Researcher: The surface this binder covers is mostly helical, a mix of hydrophobic, polar and charged side chains on a DUF6285 domain-containing protein from Marinobacter.

The target sequence is: MKTSRPDAGALLATARQELLDTVLPEVSGALKYQVLMTANAMKIAAREIETGASTEQRILDSIGKLYAELLPDHAGNTDEQALADDIRNRRLPTEDERLYDLLLAITRNKLQISNPKYLKDR

The starting design, a 65-residue minibinder with three helices, is: NIFLIDKMGIRLLKKMEKAEAKNKNDAKLRRSIFDMFADYITMEKLPEEEQEELFAEVAAEEEEE

Co-folded model of the target and the binder:
């Protein structure tokens, strides 16, 4: 749930726009490249703030629930990295539809942050 | 590494969507998709040439604003 604004996302958007409008025209070569990459990083960070910790926590909770049923001996550390490791080591059933849907949801969430234009066209 | 994973994420999503439509019960396809997901999550190691290409695309997009 979003709360009243602290201005972290808005501050990032304002700083990014200042960088692009005022600083970018004054730099060239390698410095121009660095400014553009910094601006992009600010844009992604602002999206991550807007997506919020609640979405990430919901994903972590879903991993934990599936681990409690599918791999209870590993329930102590249930994050995306642990999930990837257990997939590689064939500890999780690839036919489980809930697990497949979780992987899809994680993938879409990451793309919503890194490339929302792509998701919009689908 | 947010900048580096975009191509892998898109490729994975396309494959998952196709499998949902046609190959839901194909065990080999399912295994391949799960392994791609694991690569996506742990991806810190795009070849350096692909990293540079991705960064150039990102820089060009930001400059157009």

Modeller: Every structure and binding outcome here is a computed prediction, not a measurement.

Researcher: Would the F55Y variant outcompete the starting design, our running best?

Modeller: Plausibly not; the predictions are evenly matched. F55, in the binder's third helix, rests against target M37. Tyrosine keeps that contact and also reaches target Y33, without apparent benefit. F55 stays.

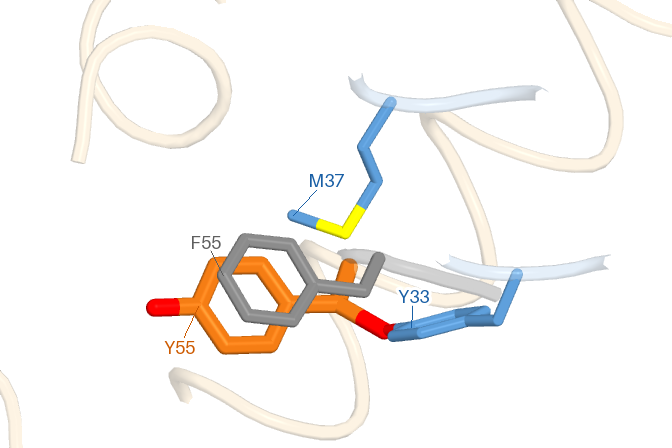
F55Y beside target Y33 and M37, with the old side chain gray, the new one orange and target residues blue. The close-ups each come from a single predicted structure, whose polar contacts are dashed; the text follows the consensus of the predictions, so the two can differ.

Researcher: Will F37D let the binder engage the target more strongly?

Modeller: No, far less strongly, the prediction says. F37, in the binder's second helix, nestles among target L83, I87, L103 and I106. With aspartate, no reliable bound arrangement emerges, probably because burying a charge among hydrocarbon side chains is costly.

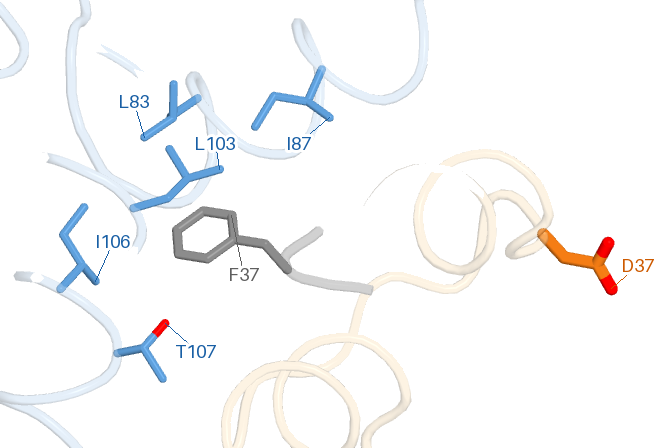
F37D laid onto the earlier design's pose, with target L83, I87, L103 and I106.

Researcher: Is I41E predicted to strengthen or weaken binding?

Modeller: Predicted to weaken it. I41, a turn further along, lies against target E80, Q81, A84 and K110, with a backbone hydrogen bond to Q81. Glutamate forms a salt bridge with K110, but loses Q81 and sits near the like charge of E80. Those costs seem to outweigh the bridge.

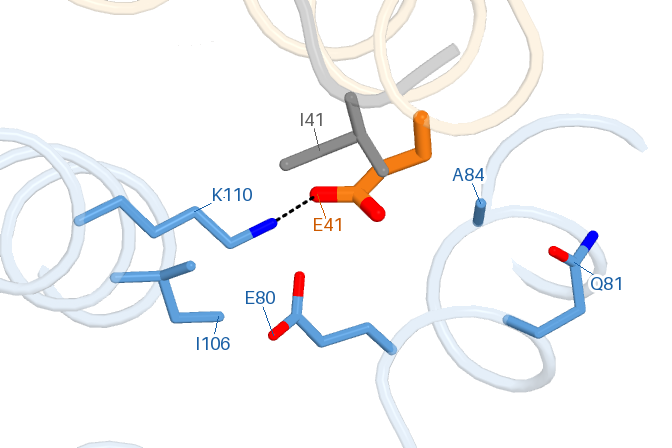
I41E with target E80, Q81, A84 and K110.

Researcher: How would you categorise F34W: affinity-enhancing, reducing or neutral?

Modeller: Affinity-reducing, as modelled. F34, also in the second helix, touches target I87, T94, L99, Y100 and L103, and so does tryptophan. However, binder R31 loses its hydrogen bond to the target's I87 backbone and binder I33 leaves Y100, although binder E44 gains a salt bridge with target R88. The larger ring may displace its neighbours.

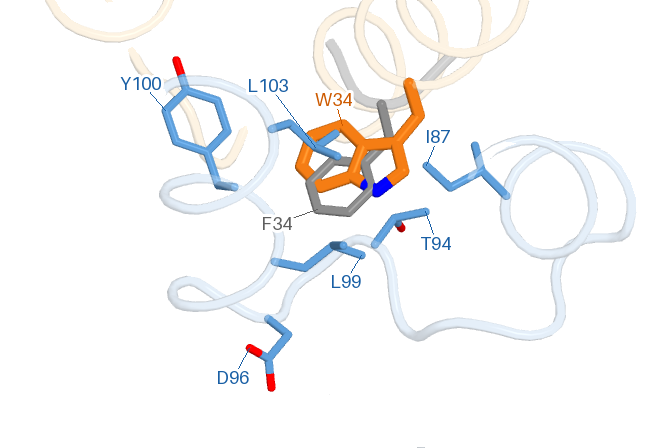
F34W among target I87, T94, L99, Y100 and L103.

Researcher: Would F55S outcompete the running best?

Modeller: Plausibly not; predicted binding is about level. Serine gives up the packing on target M37 and makes a backbone hydrogen bond to target Y33. Since tyrosine is also tolerated, this position appears to contribute little. We keep F55.

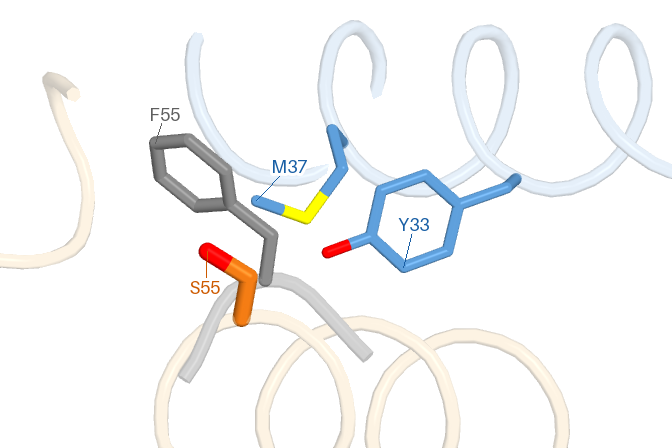
F55S near target Y33 and M37.

Researcher: Will M16I make the binder engage more strongly?

Modeller: No, less strongly in the model. M16, in the binder's first helix, lies across target Y100, L103 and L104, with a backbone hydrogen bond to Y100. Isoleucine only grazes Y100 and L104. It is hydrophobic too, but shorter and branched near the backbone, so it probably lacks the reach.

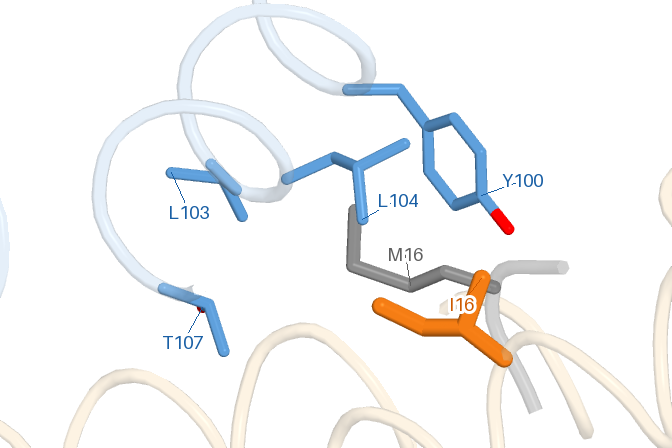
M16I facing target Y100, L103 and L104.

Researcher: Does the prediction have I41H strengthening or weakening binding?

Modeller: Weakening it. Histidine hydrogen-bonds to target E80 and keeps A84, but loses Q81 and K110. Elsewhere, binder F37 and A38 gain some packing, while binder D6 lets go of target N115. Both polar replacements fall short, suggesting that isoleucine's nonpolar fit is worth more than a new polar bond.

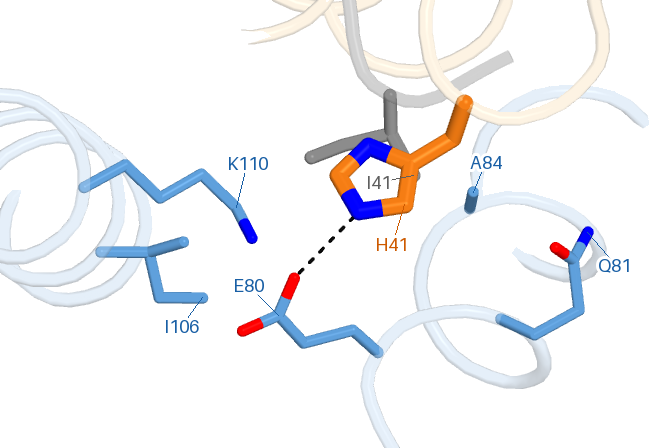
I41H with target E80, Q81, A84 and K110.

Researcher: Which category does I2F fall into?

Modeller: It is predicted to be affinity-neutral. I2, at the start of the first helix, touches target I44, and phenylalanine adds target A41. Extra contact at this edge seems to count for little, so I2 stays.

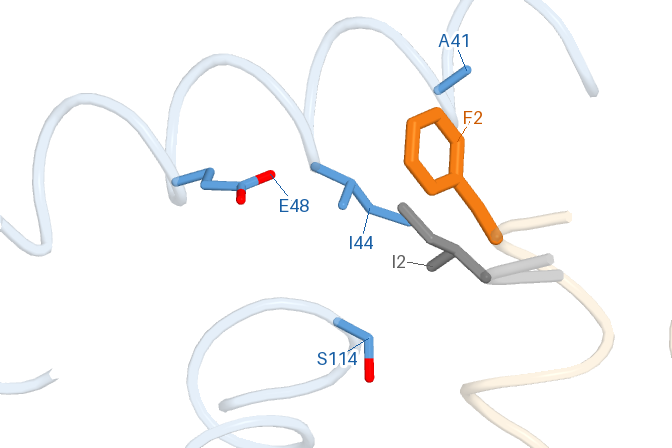
I2F next to target A41 and I44.

Researcher: Would F34V outcompete the running best?

Modeller: No, it is predicted to lose. Valine still touches target I87, T94 and L103, but no longer L99 or Y100. Binder R30, R31 and I41 also lose hydrogen bonds. With both larger and smaller residues faring worse, phenylalanine looks well sized for this site.

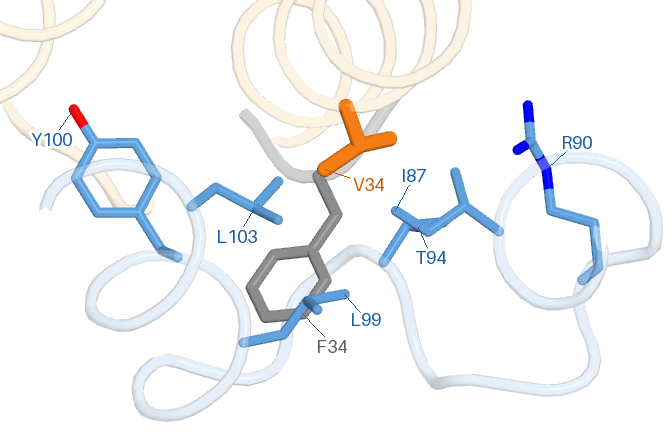
F34V among target I87, T94, L99, Y100 and L103.

Researcher: Will F37K give stronger engagement?

Modeller: No, predicted binding is far weaker. As with aspartate, the model finds no dependable placement for the binder. Either charge is very damaging, which suggests that the pocket formed by target L83, I87, L103 and I106 needs a hydrophobic occupant.

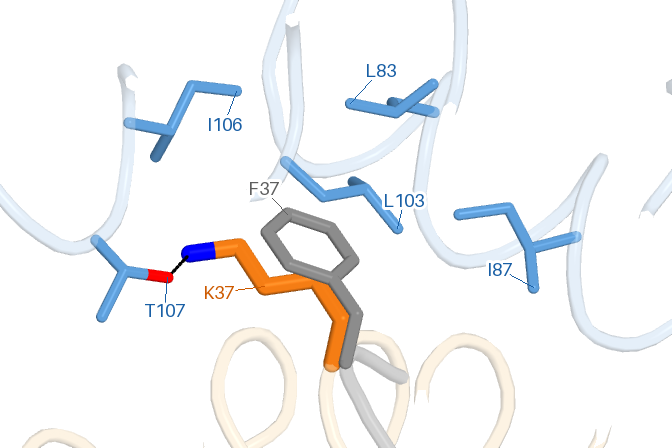
F37K with target L83, I87, L103 and I106.

Researcher: Is L13Q predicted to strengthen or weaken binding?

Modeller: Predicted to weaken it. L13, in the first helix, packs against target L111 and Y118. Glutamine keeps only L111, and its polar amide is probably a poor substitute for leucine against these surfaces.

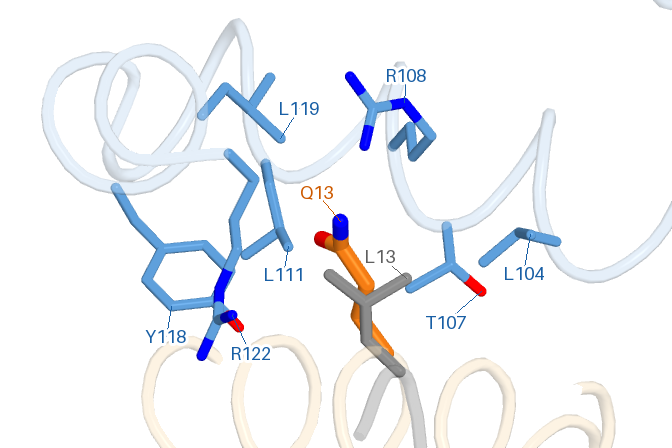
L13Q near target L111 and Y118.

Researcher: How would you categorise M16F?

Modeller: Affinity-enhancing, by prediction. Phenylalanine keeps methionine's packing on target Y100, L103 and L104, although the backbone hydrogen bond goes and binder I33 leaves Y100. A broad, rigid ring may cover this patch better than flexible methionine or short isoleucine. Binder E44 also pairs with target R88, but it does so with F34W, M16I and L13Q too, so that is an unlikely explanation. M16F becomes the running best.

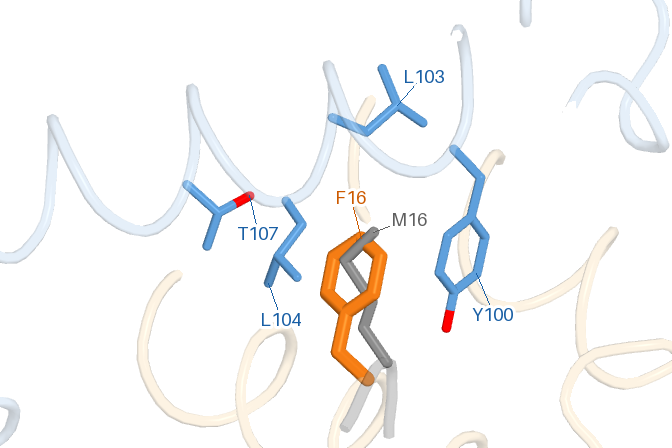
M16F against target Y100, L103, L104 and T107.

Researcher: Would adding R30M outcompete that running best?

Modeller: Yes, the prediction is that it would. R30, in the second helix, touches target T94 and Y100, hydrogen-bonds to the backbone of T94 and E95, and forms a salt bridge with E97. Methionine keeps only Y100. Meanwhile, binder F16 gains a backbone hydrogen bond to Y100, binder F34 leaves Y100, and binder E44 switches from target R88 to K110. The contacts don't clearly explain the gain; perhaps arginine's bonds barely repay the cost of shedding water. M16F+R30M is carried forward.

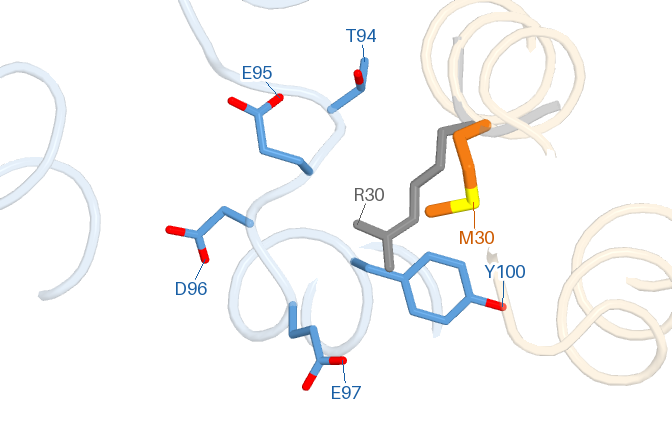
R30M with target T94, E95, E97 and Y100.

Researcher: Will E17Q let that design engage more strongly?

Modeller: No, less strongly, as computed. E17, in the first helix, forms a salt bridge with target R122. Glutamine is similar in shape but uncharged, and holds no lasting contact, so the charge probably matters. Binder E44 also loses target K110, while the third helix gains some packing. E17 stays.

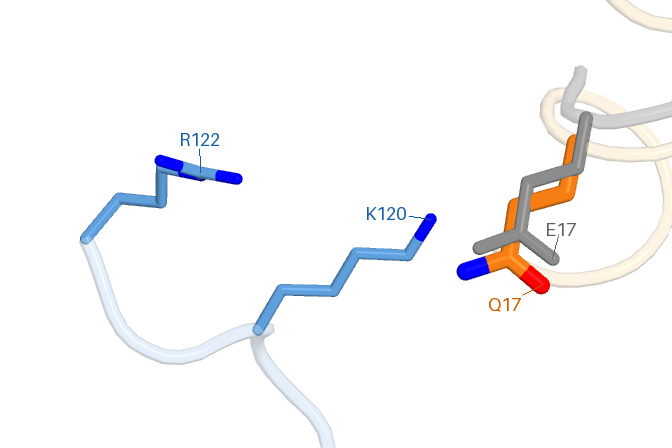
E17Q near target K120 and R122.

Researcher: Is E63A predicted to strengthen or weaken binding?

Modeller: Neither; predicted binding stays about the same. E63, late in the third helix, pairs with target K32 in the starting design but has no persistent contact in the running best. Alanine has none either, so there seems little to lose. The mutation is not kept.

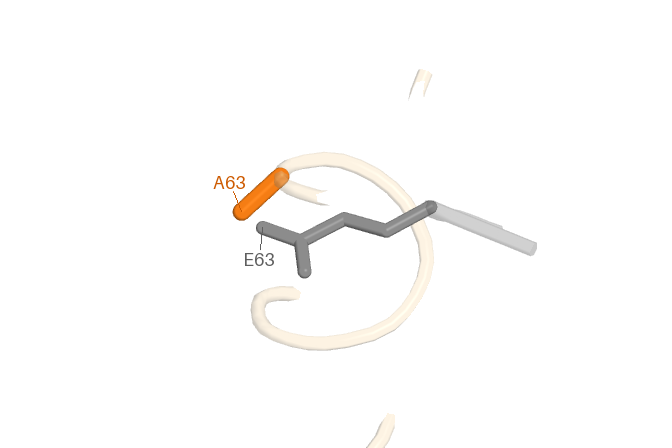
E63A, with the old binder laid onto the new pose and no target residue close enough to draw.

Researcher: And the category for D6Q?

Modeller: Predicted affinity-reducing. D6, in the first helix, hydrogen-bonds to target S114 and N115. Glutamine keeps N115 but trades S114 for target N40, and binder E44 and K45 lose their contacts, despite some new packing elsewhere. The short, charged aspartate probably suits these polar partners better, and it stays.

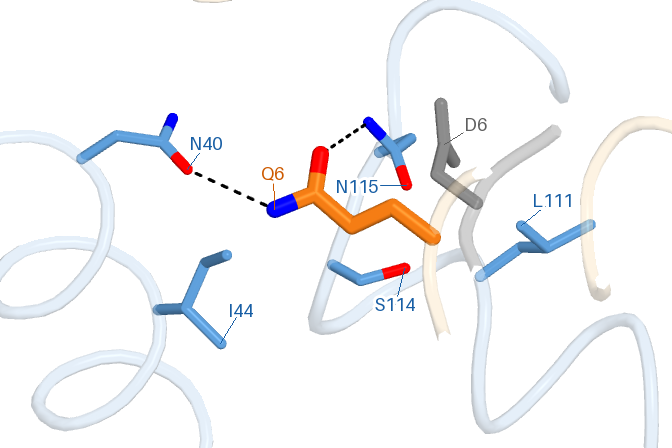
D6Q with target N40, S114 and N115.

Researcher: Which design comes out best overall?

Modeller: M16F+R30M, with a confidently modelled interface and far better predicted binding than the start.

Its sequence is: NIFLIDKMGIRLLKKFEKAEAKNKNDAKLMRSIFDMFADYITMEKLPEEEQEELFAEVAAEEEEE

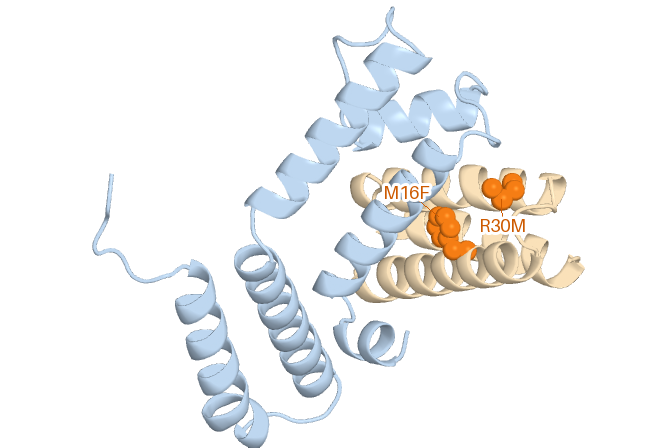
The final complex, with the target pale blue, the binder pale orange and the side chains that differ from the start as orange spheres.

Researcher: What does this target want from a binder?

Modeller: The predictions favor a closely fitted hydrophobic core supplied by the first two helices. Binder F37 fills the pocket of target L83, I87, L103 and I106, with F34 beside it. Binder position 16 does best with phenylalanine across target Y100, L103 and L104, and position 30 prefers methionine to arginine beside Y100. Binder L13 and I41 are best left nonpolar. Around that core, the predictions favor keeping binder E17 for target R122, and binder D6 for target S114 and N115. Binder positions 2, 55 and 63 appear tolerant, with little to gain from the mutations tried.

Above all, the predictions argue against a charge at binder position 37. They also disfavor resizing F34, a short branched residue at 16, polar replacements at 13 and 41, and swapping the acids at 6 and 17 for glutamine.